# Antibody substitutions against NrdH-redoxin

Target, NrdH-redoxin from Actinomycetota: MEIKEVKVFTTPTCPFCVMAKDFLRTKGVDYVEKNVADDVDARQEMMELTGQAGVPVIFIDGDVVVGFNRTMLESLLTEN

Starting Fv, with VH and VL each numbered sequentially: VH: EVQLQQSGPELVKPGASVKMSCKASGYNFINNLMHWVKQKPGQGLEWIGYILAIVDNTKYNEKFKGKATLTSDKSSSTAYMELSSLTSEDSAVYYCARLAKLDYWGQGTLVTVSA VL: DIVMTQSPATLSVTPGDRVSLSCRASQSIGENLHWYRQKSHESPRLLIKYATTLESGIPSRFSGSGSGSDFTLSINSVEPEDVGVYYCQNSHLLSYTFGSGTKLEIK

Predicted starting complex, target first:
Amino acid sequence: MEIKEVKVFTTPTCPFCVMAKDFLRTKGVDYVEKNVADDVDARQEMMELTGQAGVPVIFIDGDVVVGFNRTMLESLLTEN
Amino acid sequence: EVQLQQSGPELVKPGASVKMSCKASGYNFINNLMHWVKQKPGQGLEWIGYILAIVDNTKYNEKFKGKATLTSDKSSSTAYMELSSLTSEDSAVYYCARLAKLDYWGQGTLVTVSA
Amino acid sequence: DIVMTQSPATLSVTPGDRVSLSCRASQSIGENLHWYRQKSHESPRLLIKYATTLESGIPSRFSGSGSGSDFTLSINSVEPEDVGVYYCQNSHLLSYTFGSGTKLEIK
């Protein structure tokens, strides 16, 4: 496992966020969840990364995926 | 299969602007950060900034704010960098690269500012 | 702003030597540290990612160690093809800064 830092920016009512978390869990990937509805600092961090307020946003060791994109996530998680 | 093809060398006058390109292929350009790096002749590497094409979001090294402008064209998977108000200090090779987890760099674009 | 300090600036060695190149961050960056080699007139090439992970296709004589603020690139037995400039690069917290480089030369 070469992935070191994974963050998922979410809200409580976001179906695609659940899908993203389930995908990461099935891949055995540890991640930190950041709830942007309740955490001002998480919301600010997400805005700096993407310039927009939509969730999910997945940060993987310096790369950013906006929305749930299974193909992109698989590519990032399998790169050496 | 991943390739980053950069535009050719530029010879420009002080005070002008130059816009260079980096065409990506072999991966999903839109959802990945594209970085730009400067290297003056015989010197080290200096990070300029990145663009995330899907949302057109950019981040710049403070040193390059006002100097560099990063844009992209999603339909052609091409990132662009424009350098403005050129001086001899801008003479360098400029690379695009997928940095951090990324192992692919463009071949570089040489910019020569002729005083 | 995270400053990356590399030492030594130049290292002259004999083929077969074991060498170590140092990279120090001005604050903790975890394992968000990457190593590149740049040969003359070429683009940089990734050697080690996330402090310790060898990039695919890179010879096993290269290894990386460290975390936090002190990092080392090691070459177990230097070969003539290893001549070039080695850069470390931070990626912590959307900060992407390079060290000044270590030039590796063969005597």

All structures and binding outcomes here are computational predictions, and none comes from an assay.

## Step 1: VH K101H

If K101H is applied to VH, predicted binding falls sharply, and the parent sequence stays. In CDR-H3, K101 lies against target D61, whereas the variant cannot be placed reliably on the target. Histidine is shorter and mostly uncharged, so it probably makes a poorer neighbor for an aspartate.

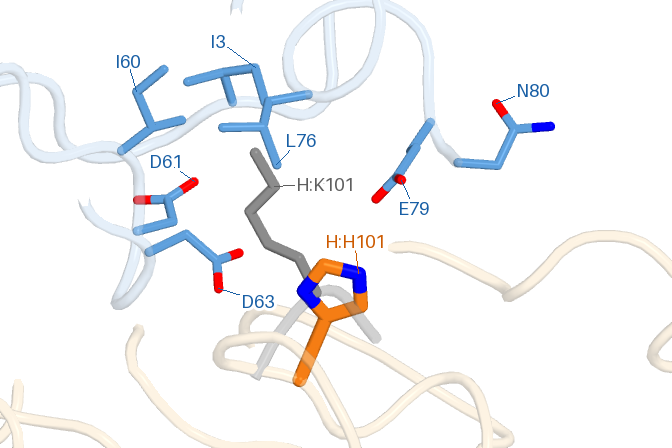
VH K101H laid onto the parent pose near target D61 and D63, with the old side chain gray, the new one orange and target residues blue. These views use one predicted model apiece and draw its polar contacts as dashes; the text goes by what most predictions agree on, which may be fewer bonds.

## Step 2: VH L52M

The L52M variant is predicted to bind far less tightly than the parent sequence and is dropped. L52, in CDR-H2, rests on V64 in a target strand. Methionine is also hydrophobic, yet yields no dependable model of the complex, which suggests that leucine's compact, branched shape matters.

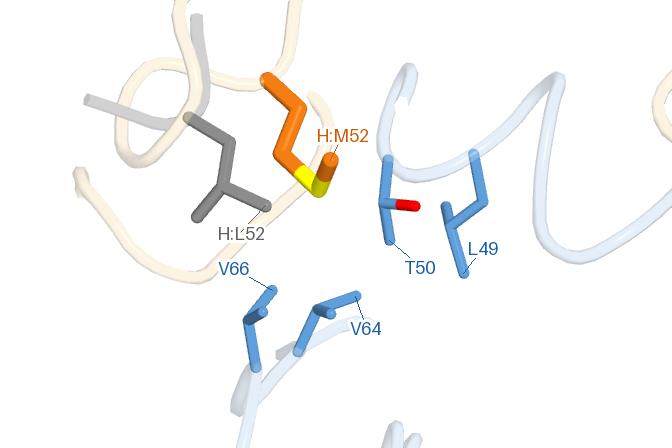
VH L52M beside target L49, T50, V64 and V66.

## Step 3: VL Y96S

Judged against the parent sequence, Y96S greatly diminishes predicted binding and is not kept. Y96, in CDR-L3, has no persistent target contact, so lost contacts cannot explain why the variant's placement becomes uncertain. The ring may support neighboring loops or the pairing of VH with VL.

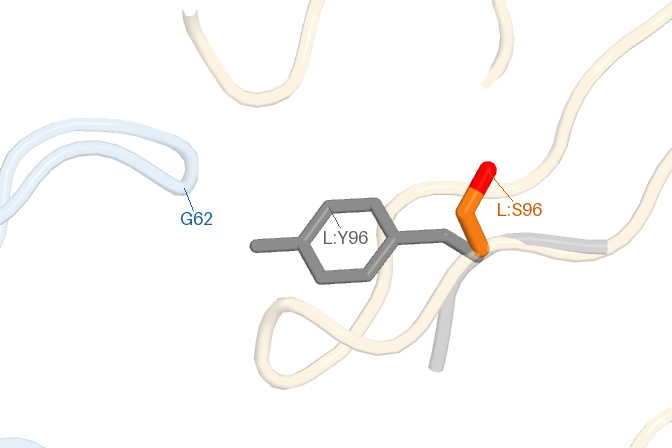
VL Y96S laid onto the parent pose near target G62.

## Step 4: VH A100S

A100S is predicted to enhance affinity greatly, and the variant becomes the parent sequence. In CDR-H3, alanine only grazes target D61, and serine grazes both D61 and G62. Elsewhere, VL T53 gains a hydrogen bond to target K4. A small polar residue plausibly suits this acidic target loop, though such light contacts do not account for the size of the gain.

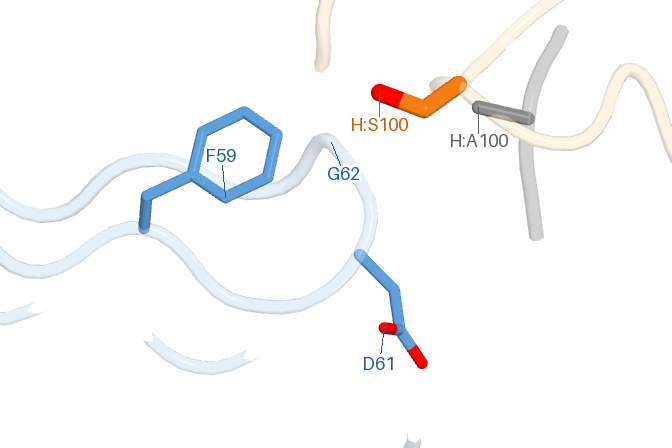
VH A100S near target F59, D61 and G62, with the old binder laid onto the new pose.

## Step 5: VL T53E

As for T53E, the binder is expected to bind about as well as before, so threonine stays. T53, in CDR-L2, touches and hydrogen-bonds to target K4. Glutamate instead lies against target E2, bringing like charges together, while VH K101 gains a salt bridge to target D61. These effects may cancel.

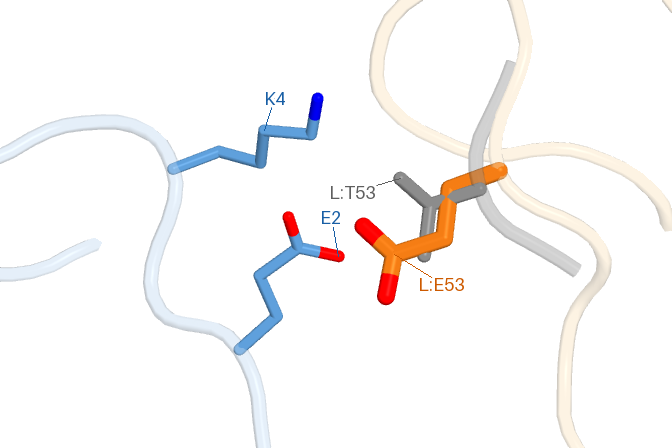
VL T53E with target E2 and K4.

## Step 6: VH L33N

Introducing L33N brings a steep decline in predicted binding, and leucine is retained. This CDR-H1 residue sets its side chain against target L49 and forms a backbone-to-backbone hydrogen bond with target G62. The variant has no reliable bound position. Asparagine is similar in size but polar, and probably cannot replace the hydrophobic contact.

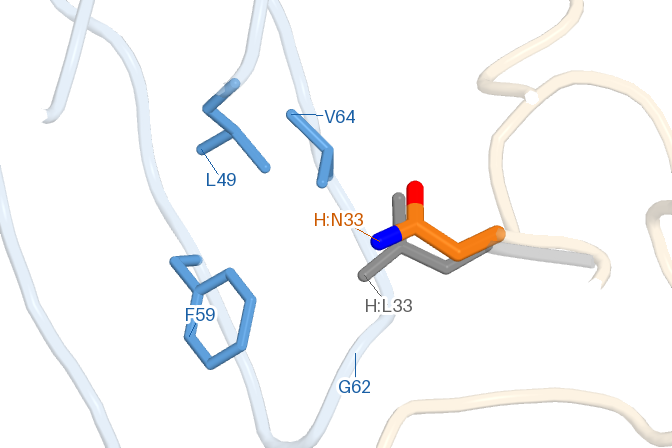
VH L33N laid onto the parent pose among target L49, F59, G62 and V64.

## Step 7: VH Y50R

If Y50R is applied to VH, predicted binding drops steeply, and the parent sequence stands. Y50, in CDR-H2, hydrogen-bonds to the backbone of target E48. Arginine might seem a good match for a glutamate, but leaves the complex poorly defined. The bond likely depends on a rigid ring holding its hydroxyl in place.

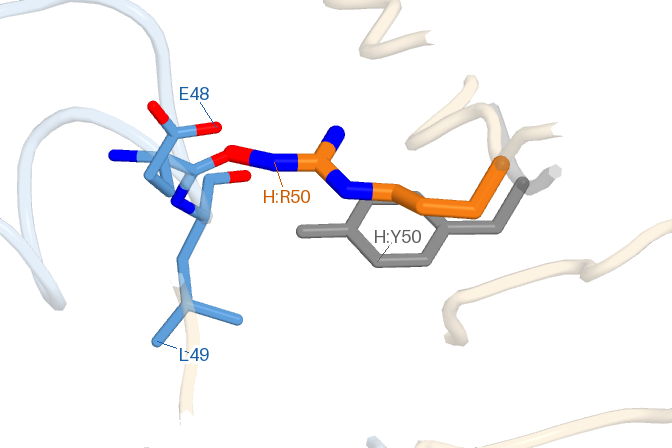
VH Y50R beside target E48 and L49.

## Step 8: VH K59Y

The K59Y variant is modelled to bind much less tightly than the parent sequence and is set aside. K59, in CDR-H2, forms a salt bridge with E48 on a target helix. Tyrosine has no positive charge to offer, which may be why no convincing complex emerges.

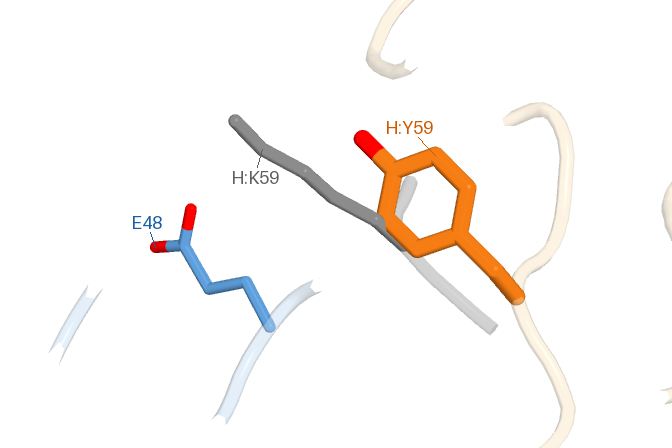
VH K59Y beside target E48.

## Step 9: VL L93H

Relative to the parent sequence, L93H confers diminished predicted binding and is not carried forward. At this CDR-L3 position, leucine and histidine both just brush target K34 and E45. The hydrogen bond from VL T53 to target K4 disappears, hinting at a small shift in pose, but the local contacts do not explain the decline.

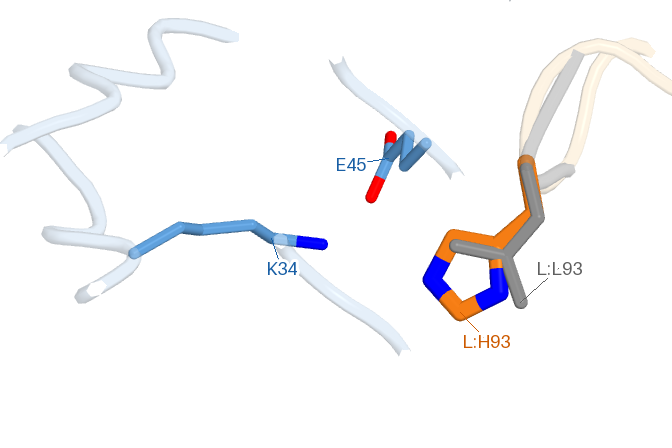
VL L93H near target K34 and E45.

## Step 10: VL L94F

L94F is predicted to reduce affinity, so the parent sequence is unchanged. L94, in CDR-L3, nestles against target E45, E48 and L49. Phenylalanine keeps E45 and L49 and reaches target F9 and F59, but loses E48. VH R98 also gains a salt bridge with target E79. The new contacts bring no net benefit, perhaps because the ring fits the helix less well than leucine does.

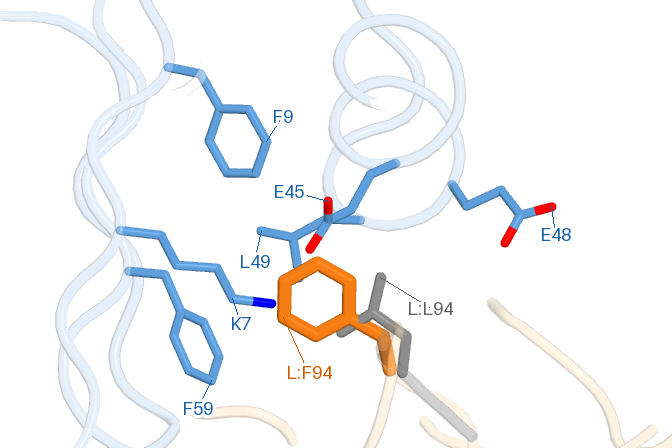
VL L94F among target F9, E45, E48, L49 and F59.

## Step 11: VH K59N

With K59N, the binder ends up with far worse predicted binding, and lysine stays. The salt bridge to target E48 dwindles to a glancing contact, and VL L94 loses touch with target E45. Both a large and a small neutral residue fare badly at this position, pointing to a need for lysine's charge, probably together with its reach.

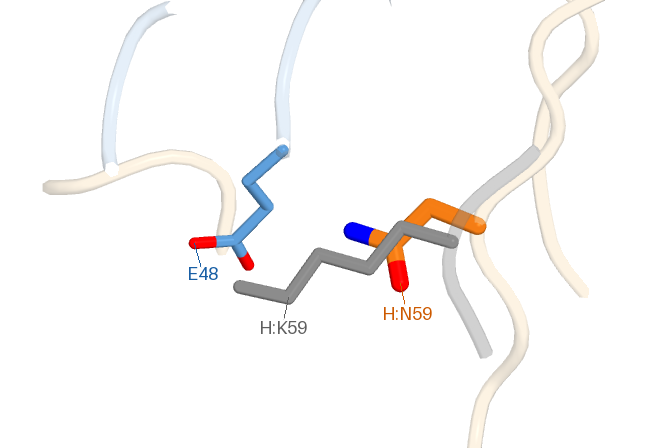
VH K59N beside target E48.

## Step 12: VL L94P

Introduce L94P and the result is a large decline in predicted binding, so it is discarded. Where leucine covers target E45, E48 and L49, proline gives no trustworthy binding mode. It has less reach and may distort CDR-L3. Taken with phenylalanine, this suggests a site suited to leucine's size and shape.

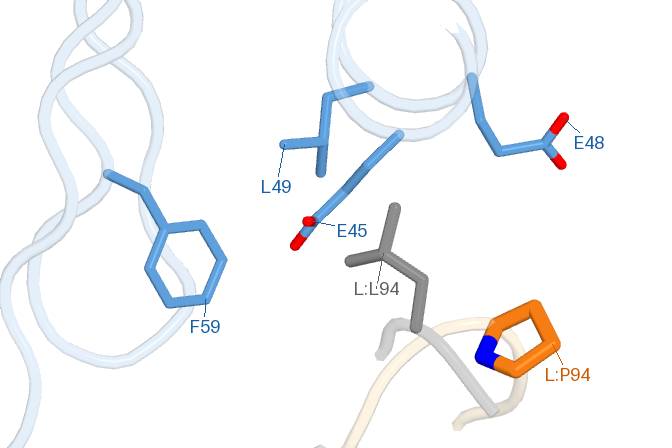
VL L94P near target E45, E48, L49 and F59.

## Step 13: VH L33F

If L33F is applied to VH, predicted binding goes down sharply, and the parent sequence is kept. The variant cannot be positioned with confidence, so neither leucine's contact with target L49 nor its backbone bond to target G62 is assured. Given the asparagine result, the site seems to need a hydrophobic side chain but to lack room for a ring.

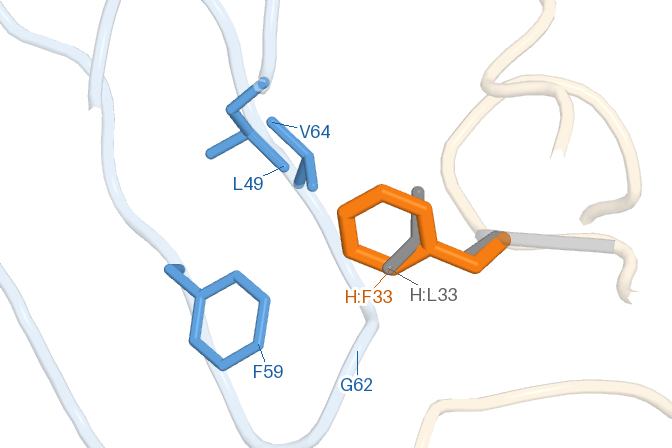
VH L33F laid onto the parent pose among target L49, F59, G62 and V64.

## Step 14: VL E31R

The E31R variant is predicted to bind more tightly than the parent sequence and replaces it. In CDR-L1, glutamate makes no lasting target contact, whereas arginine lies against target I3. VL Y50 moves its contact from target K4 to I3, and VL T53 loses its hydrogen bond to K4. Arginine's long side chain adds contact, and the charge reversal may suit nearby target E2 and E5, although it forms no salt bridge.

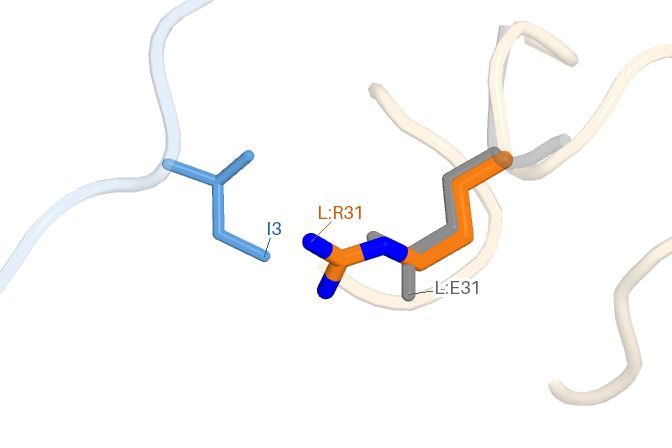
VL E31R beside target I3.

## Step 15: VH L99K

Judged against the parent sequence, L99K confers essentially no change in predicted binding, and leucine remains. L99, in CDR-H3, has no consistent target contact, while lysine touches target D61 and forms a salt bridge with D63. VH S100 gains a backbone hydrogen bond and VH K101 a salt bridge, both to target D61, and VH L52 reaches target L49. However, VH N32 loses its hydrogen bond to the target G62 backbone. That loss, along with the cost of stripping water from charged groups, may offset the gains.

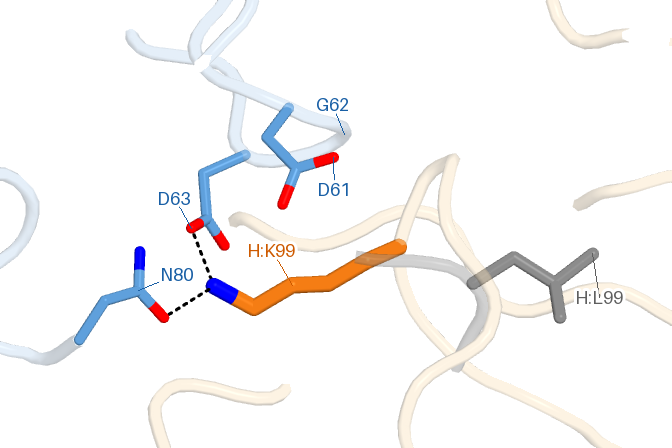
VH L99K with target D61, G62 and D63.

## Step 16: VH N32T

N32T is predicted to enhance affinity and is carried forward. In CDR-H1, asparagine hydrogen-bonds to target D63 and the G62 backbone, and threonine keeps only the D63 bond. VH L99 now settles against target G62 and D63, and VH S100 gains a backbone-to-backbone hydrogen bond with target D61. The shorter side chain may let CDR-H3 sit closer to this stretch of the target.

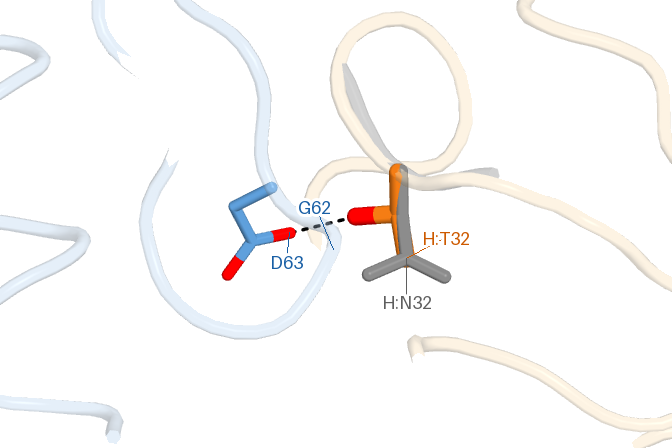
VH N32T with target G62 and D63.

## The resulting design

The best design carries VH N32T/A100S and VL E31R. It has a confidently modelled interface and is predicted to bind far better than the starting Fv.

Final sequence: VH: EVQLQQSGPELVKPGASVKMSCKASGYNFINTLMHWVKQKPGQGLEWIGYILAIVDNTKYNEKFKGKATLTSDKSSSTAYMELSSLTSEDSAVYYCARLSKLDYWGQGTLVTVSA VL: DIVMTQSPATLSVTPGDRVSLSCRASQSIGRNLHWYRQKSHESPRLLIKYATTLESGIPSRFSGSGSGSDFTLSINSVEPEDVGVYYCQNSHLLSYTFGSGTKLEIK

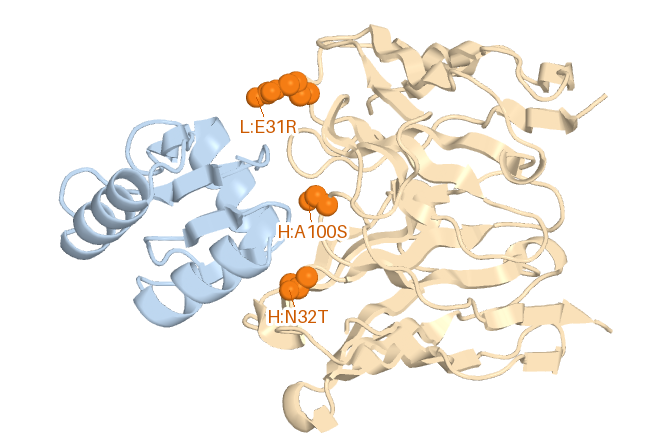
The whole final complex, with the target pale blue, the binder pale orange and the side chains that differ from the start as orange spheres.

## What the predictions favor

At the target helix bearing E45, E48 and L49, the predictions favor a positive charge at VH 59 to pair with E48, and tyrosine at VH 50 to bond to its backbone. VH N57 adds hydrogen bonds to the same helix, though it is never varied. Target L49 and nearby V64 and F59 form a hydrophobic patch best served, among the residues tried, by leucines at VH 33, VH 52 and VL 94.

Along target D61 to V64, the models favor backbone hydrogen bonds from VH N31, L33 and S100, small polar side chains at VH 32 and 100, and lysine at VH 101 to meet D61. Near the target's N-terminus, arginine is preferred to glutamate at VL 31, alongside VL Y50 against I3 and VL K49 paired with E2.

The predictions argue against neutralizing VH K59 or K101, reshaping the leucines on the hydrophobic patch, or replacing VL L93 with histidine. They also warn against shrinking VL Y96 merely because it lacks a steady target contact. Extra salt bridges are not enough on their own, since the variants that add them at steps 5, 10 and 15 show no predicted gain.